Biochemist: The target is an Activator of Hsp90 ATPase homologue 1/2-like C-terminal domain-containing protein from Bacillales. How does the starting design, a 91-residue minibinder, sit on it?

Target: MEHNTIEQEIFIDAPVQKVWEFVSAPAWWVGENGPDHITIDGNRVVAECKYGRFPVLIETTNAPSSIACRWASSYPGEEPKAGNSTLVEFSLTPENGGTQLKVTESGFAHLDAPESDQIRFFEENSEGWSMMLNVIKDRAQ

Starting design: SRLEKLREVVRKLRRAVEESEEVSEEDREEALELIERMEEAETPKEIIKLAREFVRRFEDRPGMEEIIIAFVREMQKILGKFDIMLIIMPD

The two are predicted to dock like this:
């Protein structure tokens, strides 16, 4: 394994549109109705809640089937930029009356960090996505 | 080390829970049991999982919101954004 790209998927027993509305909101994880405050400046979206700020850079959006954004998930306190960010992509495919949701996160091998840190970030986020996909499933069903 | 820094944040959480006048004695006892598990954790990942459990269990208990906000803000100085997202997201 080159430790550059995470790829995981899960079947969700809900229509594609419902899953799409959930995952395409960059701050869906901060509450049922989304964040307290969203700031948009071009492709930069910052969700704010009582716990803090969660910036992402939106790269592409193809509703209702895919969205891609960059984030600095492994760099505390930093805004996404070259060298500290990875690309997260959600892909939604209708399957048997439900949705096959795939997530990829790529670019760990291009982070400005020693290889041992790049591998650790990859492994940490791999475990995180496994948990996160189940949360998304439970919330969307 | 990240683990040592996280342990310092957990100690701050313990003091806040112990010193709160608004937190009920039942909630305090329950919270301190989970905090003890965080203090015994041997990895940052264990602390992150326990921190999520703490936030989920106590976020709506009287007196706990301010304590949890302070706890999460301190964690943000050490943990990446994905880890914080995992701690605070709803079930």

Structural biologist: Binder helix 5 and its trailing loop lay Phe82, Met85, Ile88 and Met89 across a hydrophobic patch that includes target Trp29, Phe54, Trp71 and Met132. Helix 4 covers target Lys50 and Tyr51, while binder Arg2, Lys45 and Glu65 form salt bridges. All structures and binding effects here are computed, and confirming them would take experiments. Each mutation is made in the template, meaning the best binder so far.

Biochemist: What does p.Lys81Gln do?

Structural biologist: It ranks better and becomes the template. This helix 5 residue trades contacts with target Pro55 and Glu78 for packing against Phe54 and Ser73, keeping its backbone hydrogen bond to that serine. Binder Phe82 gains a backbone bond there too, so the neutral side chain may help the helix settle.

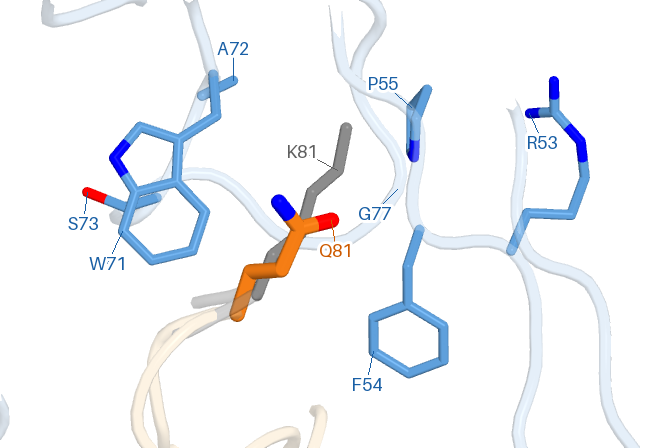
The p.Lys81Gln site, with the old side chain gray, the new one orange, and target residues including Phe54, Pro55 and Ser73 blue. The close-ups each come from a single predicted structure, whose polar contacts are dashed; the text goes by what most predictions agree on, which may be fewer bonds.

Biochemist: And p.Ile68Lys + p.Ile84Val?

Structural biologist: Computed binding goes down. In helix 4, binder residue 68 stops packing against target Tyr51 and puts a positive charge near target Lys50. Binder residue 84 slips from target Phe54 to Pro76. Repulsion, lost packing or both could be responsible.

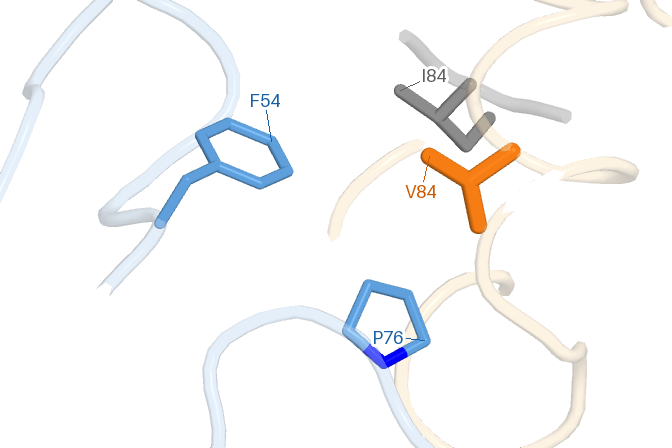
The p.Ile84Val site with target Phe54 and Pro76.

Biochemist: What about p.Ile48Glu + p.Lys49Ile + p.Leu86Ile?

Structural biologist: That design ranks far worse and cannot be placed reliably on the target. In the template, Ile48 and Lys49 of helix 3 only graze target Met131, while binder Leu86 rests against target Gly128, Met131 and Met132. Without a dependable pose, the cause stays open.

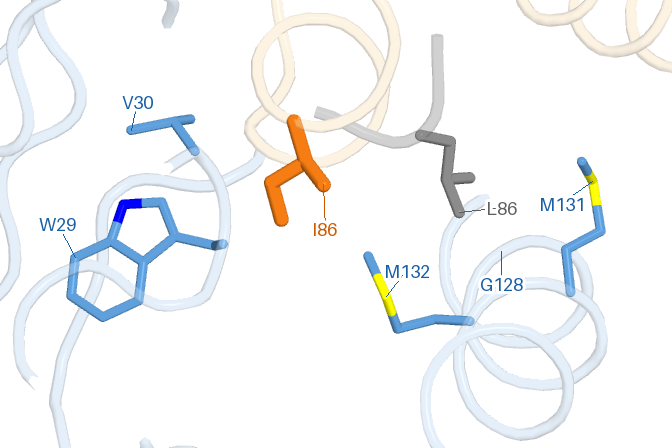
The p.Leu86Ile variant laid onto the template's pose, near target Gly128, Met131 and Met132.

Biochemist: How does p.Arg52Lys fare?

Structural biologist: Predicted binding is reduced. Binder Arg52, in helix 3, brushes target Val135, whereas lysine finds no lasting partner. Farther off, binder Phe82 loses its bond to target Ser73, and binder Met85 leaves target Phe54, so the effect may be indirect.

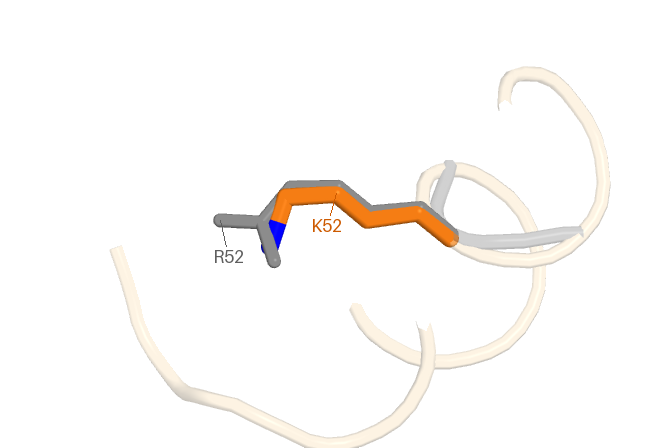
The p.Arg52Lys site, with the old binder laid onto the new pose and no target residue near enough to draw.

Biochemist: What happens with p.Gln76Val + p.Gln81Gly?

Structural biologist: Computed binding goes down sharply. Binder Gln76, in helix 4, hydrogen-bonds to the backbone of target Tyr51, which valine's side chain cannot do. Binder Gly81 keeps the backbone bond to target Ser73 but loses glutamine's packing. Both losses plausibly contribute.

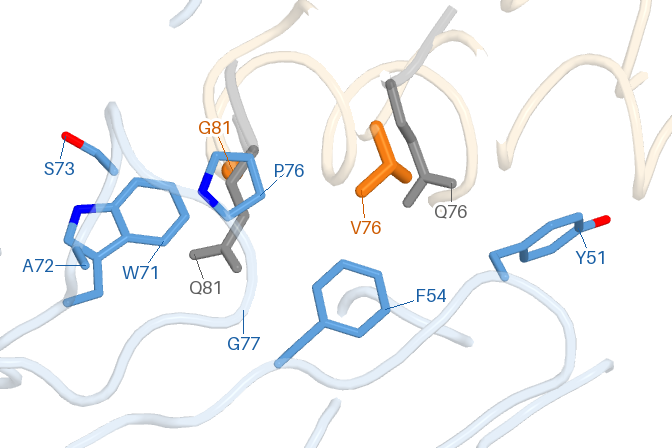
The p.Gln76Val + p.Gln81Gly sites with target Tyr51, Phe54, Ser73 and Pro76.

Biochemist: And p.Ile68Phe?

Structural biologist: It is predicted to impair binding. Isoleucine sits against target Tyr51, but phenylalanine hardly meets it. The larger ring apparently fits poorly in this pose.

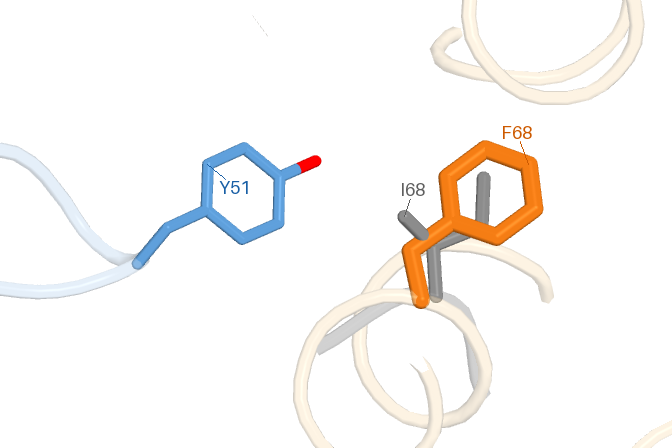
The p.Ile68Phe site beside target Tyr51.

Biochemist: What does p.Pro90Ser do?

Structural biologist: It ranks worse. In the binder's tail loop, serine keeps the backbone hydrogen bond to target Arg139 and adds a bond to the backbone of target Glu32. Those contacts don't explain the decline, though proline's rigidity may matter.

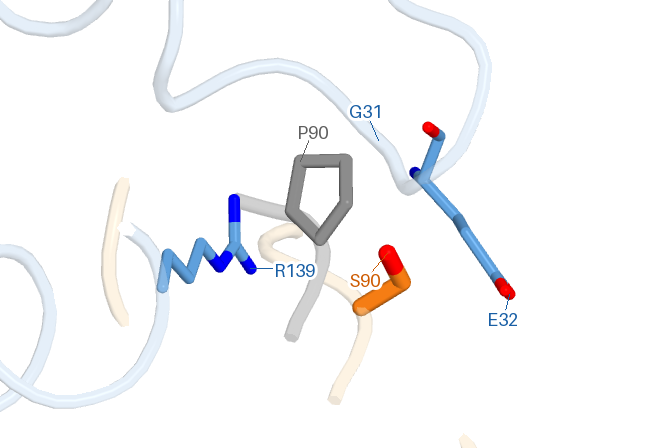
The p.Pro90Ser site with target Gly31, Glu32 and Arg139.

Biochemist: How about p.Ile84Leu?

Structural biologist: Predicted binding is greatly reduced. The side chain moves from target Phe54 to Pro76. Binder Ile69 also leaves target Lys50, and binder Gln76 and Phe82 lose their hydrogen bonds to the target backbone. Leucine and isoleucine are isomers, so shape seems to matter here beyond hydrophobicity.

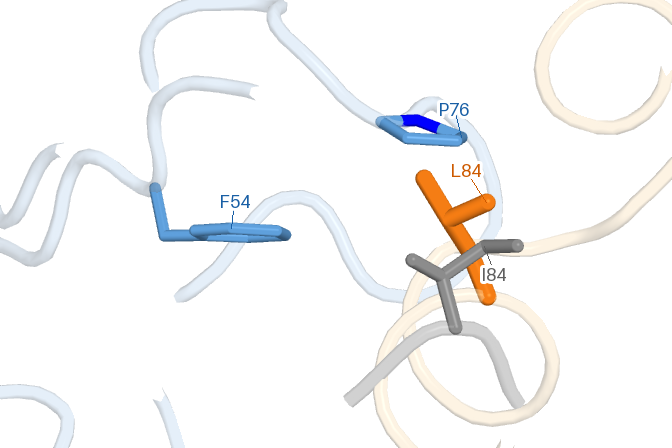
The p.Ile84Leu site with target Phe54 and Pro76.

Biochemist: And p.Gln81Gly by itself?

Structural biologist: Computed binding goes down. The backbone bond survives, but packing against target Phe54 and Ser73 disappears, and glycine may also loosen the helix. The drop is smaller than with p.Gln76Val alongside, suggesting that valine carries its own cost.

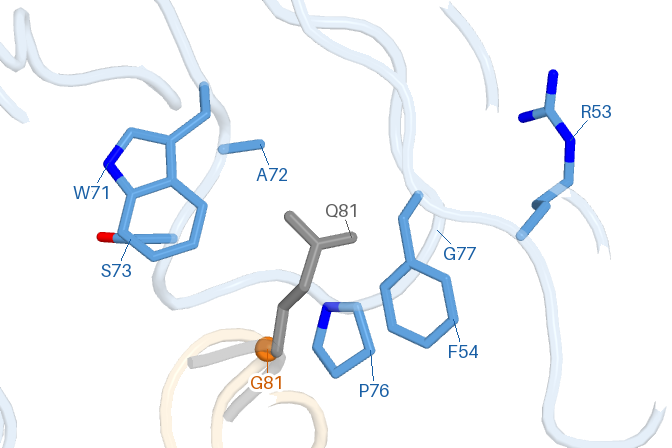
The p.Gln81Gly site with target Phe54, Trp71 and Ser73.

Biochemist: What comes of p.Gln81Gly + p.Ile84Phe + p.Met85Gln?

Structural biologist: The design ranks far worse, with no trustworthy placement. All three template residues touch target Phe54, and binder Met85 also meets target Trp29 and Trp71. A polar glutamine may suit those aromatic surroundings poorly, but its effect isn't isolated.

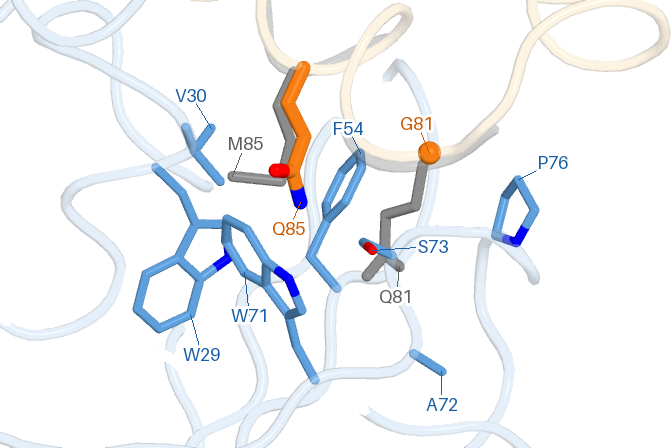
The p.Gln81Gly + p.Met85Gln sites with target Trp29, Phe54 and Trp71.

Biochemist: And p.Ile69Met + p.Gly80Tyr?

Structural biologist: They are predicted to diminish binding severely, and the pose becomes uncertain. Binder Ile69 had leaned on target Lys50, while the binder's loop residue Gly80 skimmed target Ser73, Ser74 and Pro76. Tyrosine might crowd or strain that loop, although methionine could share the blame.

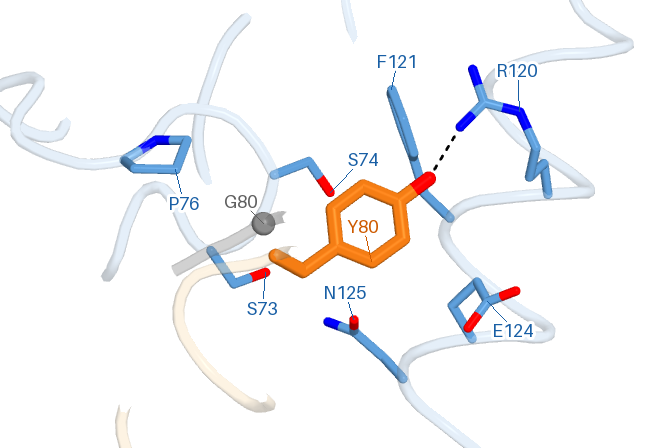
The p.Gly80Tyr site with target residues including Ser73, Ser74 and Pro76.

Biochemist: What does p.Gln81Gly + p.Pro90Leu give?

Structural biologist: It ranks much worse. Glycine again gives up packing against target Phe54 and Ser73, and binder Leu90 loses the backbone bond to target Arg139. Since glycine alone costs less, the tail mutation probably adds to the damage.

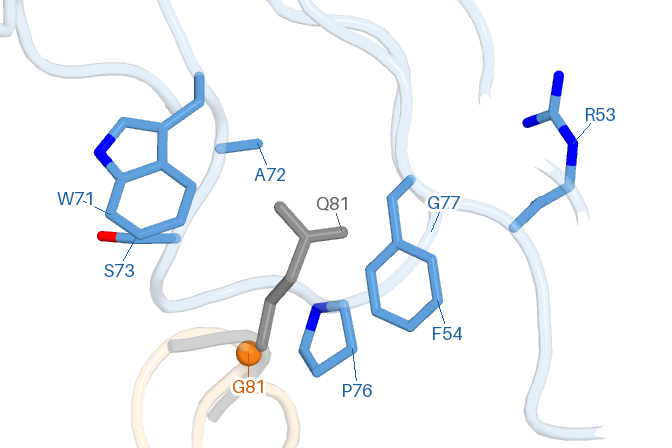
The p.Gln81Gly site with target Phe54, Ser73 and Pro76.

Biochemist: How does p.Phe82Tyr + p.Met89Phe fare?

Structural biologist: Computed binding goes down steeply. Binder Phe82 nestles among target Trp71, Asn125, Gly128, Trp129 and Met132. Tyrosine reaches target Glu105 but loses Gly128, Met132 and the Ser73 backbone bond, perhaps because its hydroxyl is hard to accommodate. Binder residue 89, meanwhile, largely withdraws from target Phe22, Trp28, Trp29, Met132 and Val135. Either change could be costly.

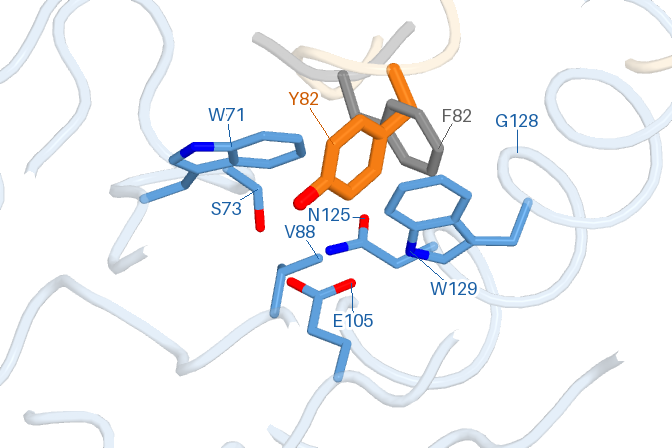
The p.Phe82Tyr site with target Trp71, Glu105, Asn125 and Trp129.

Biochemist: And p.Glu65Gln + p.Ile69Asp?

Structural biologist: Predicted binding is reduced. Both helix 4 positions engage target Lys50 in the template. Glutamine forfeits the salt bridge, and aspartate scarcely reaches the lysine, so the relocated negative charge apparently replaces neither the bridge nor the packing.

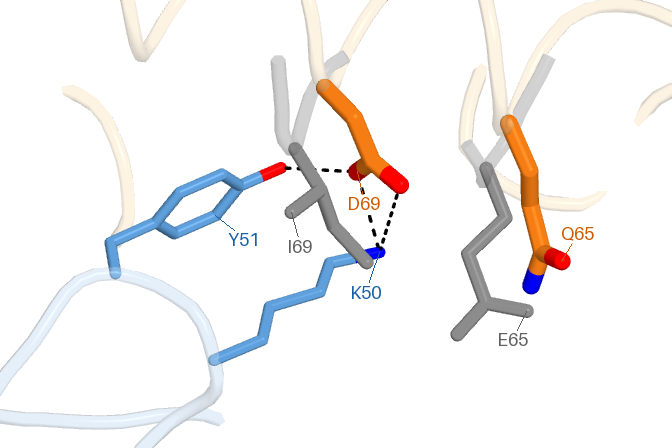
The p.Glu65Gln + p.Ile69Asp sites with target Lys50 and Tyr51.

Biochemist: What about p.Lys45Glu?

Structural biologist: It ranks worse. This helix 3 residue stays against target Glu127 but loses target Met131. Placing one carboxylate beside another is probably unfavorable.

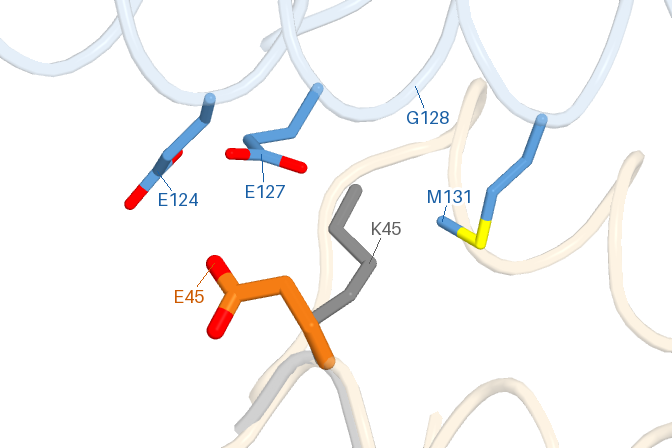
The p.Lys45Glu site with target Glu124, Glu127 and Met131.

Biochemist: What happens with p.Arg52Lys + p.Gln76Met + p.Leu86Tyr?

Structural biologist: Predicted binding is improved, and all three enter the template. Binder Met76 exchanges a hydrogen bond for packing against target Tyr51, Phe54 and Pro76, a surface suited to a flexible nonpolar chain. Binder Tyr86 retains only target Met131, and binder Lys52 has no stable partner. The pose shifts, so binder Arg73 now bonds to the backbone of target Tyr51, while binder Ile68 draws away from that residue and binder Phe82 loses its backbone bond. Methionine is a plausible contributor, but only p.Arg52Lys has appeared alone, and there it ranks worse.

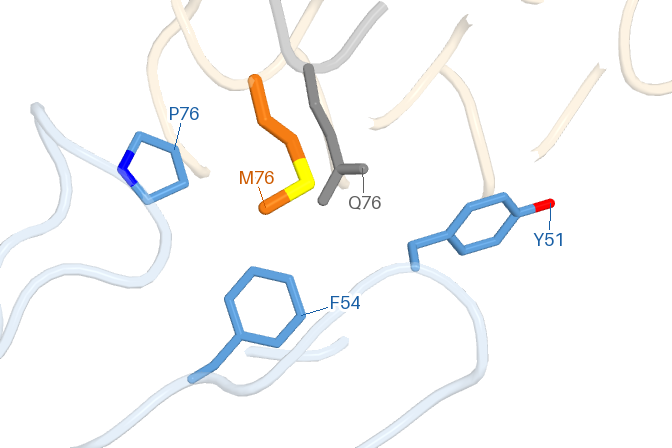
The p.Gln76Met site with target Tyr51, Phe54 and Pro76.

Biochemist: And p.Met76His + p.Asp83Glu + p.Met89Arg?

Structural biologist: Together they are predicted to impair binding. Histidine keeps target Tyr51 and Phe54 but loses Pro76, and the hydrogen bond from binder Arg73 disappears. Binder Glu83 still has a like charge nearby in target Glu124, while binder Arg89 only grazes target Glu32, where methionine had packed. Their separate effects are unresolved.

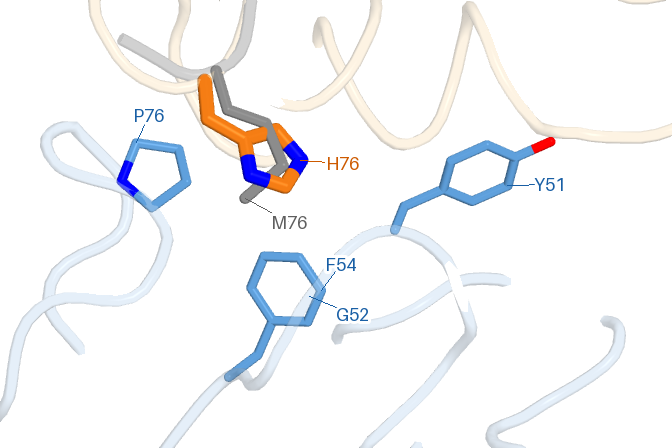
The p.Met76His site with target Tyr51, Phe54 and Pro76.

Biochemist: How about p.Ile68Phe + p.Ile84Phe?

Structural biologist: Computed binding goes up, and both are kept. In the shifted template, these isoleucines make only glancing contact. Binder Phe68 now lies against target Tyr51, binder Phe84 reaches target Val30, Tyr51 and Phe54, and binder Met85 regains target Trp71. Both mutations appear in poorer designs on the earlier template, so the shift may have opened room for the rings. Neither can take sole credit.

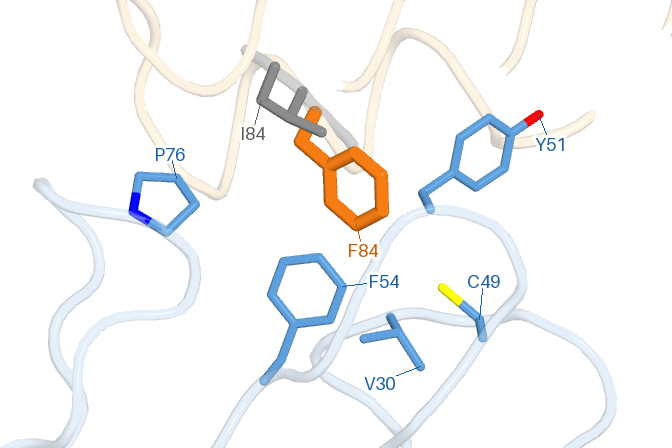
The p.Ile84Phe site with target Val30, Tyr51 and Phe54.

Biochemist: Which design is best overall?

Structural biologist: That one, carrying p.Arg52Lys + p.Ile68Phe + p.Gln76Met + p.Lys81Gln + p.Ile84Phe + p.Leu86Tyr. It ranks far better than the start, and its interface is predicted with confidence.

Final design: SRLEKLREVVRKLRRAVEESEEVSEEDREEALELIERMEEAETPKEIIKLAKEFVRRFEDRPGMEEIFIAFVREMMKILGQFDFMYIIMPD

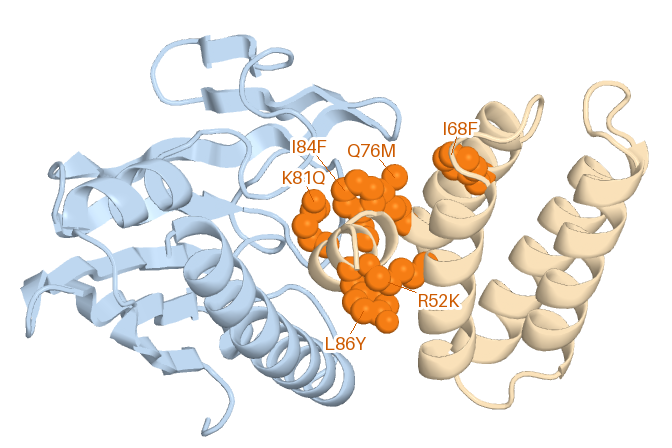
The whole final complex, with the target pale blue, the binder pale orange, and side chains that differ from the start as orange spheres.

Biochemist: So what does this target want from a binder?

Structural biologist: The predictions favor closely fitted hydrophobic side chains on helices 4 and 5. Binder Phe82 and Met85 cover the patch around target Trp71 and Met132. Binder Phe68, Val72, Met76, Phe84 and Ile88 surround target Tyr51, with Met76 and Phe84 also reaching target Phe54. At binder position 81, they favor glutamine, which adds packing to a backbone bond with target Ser73. Around the edge, they favor opposite charges, with binder Glu65 facing target Lys50 and binder Lys45 facing target Glu127.

They disfavor glycine at binder position 81, leucine at 84, glutamate at 45 and the tested replacements for Pro90. Tyrosine at 82, glutamine at 85 and lysine at 68 also look risky, though they appear only in combinations. Side-chain size seems to depend on context: phenylalanine at 68 ranks worse alone in the earlier pose, yet belongs to the best design once the pose shifts and Phe84 joins it.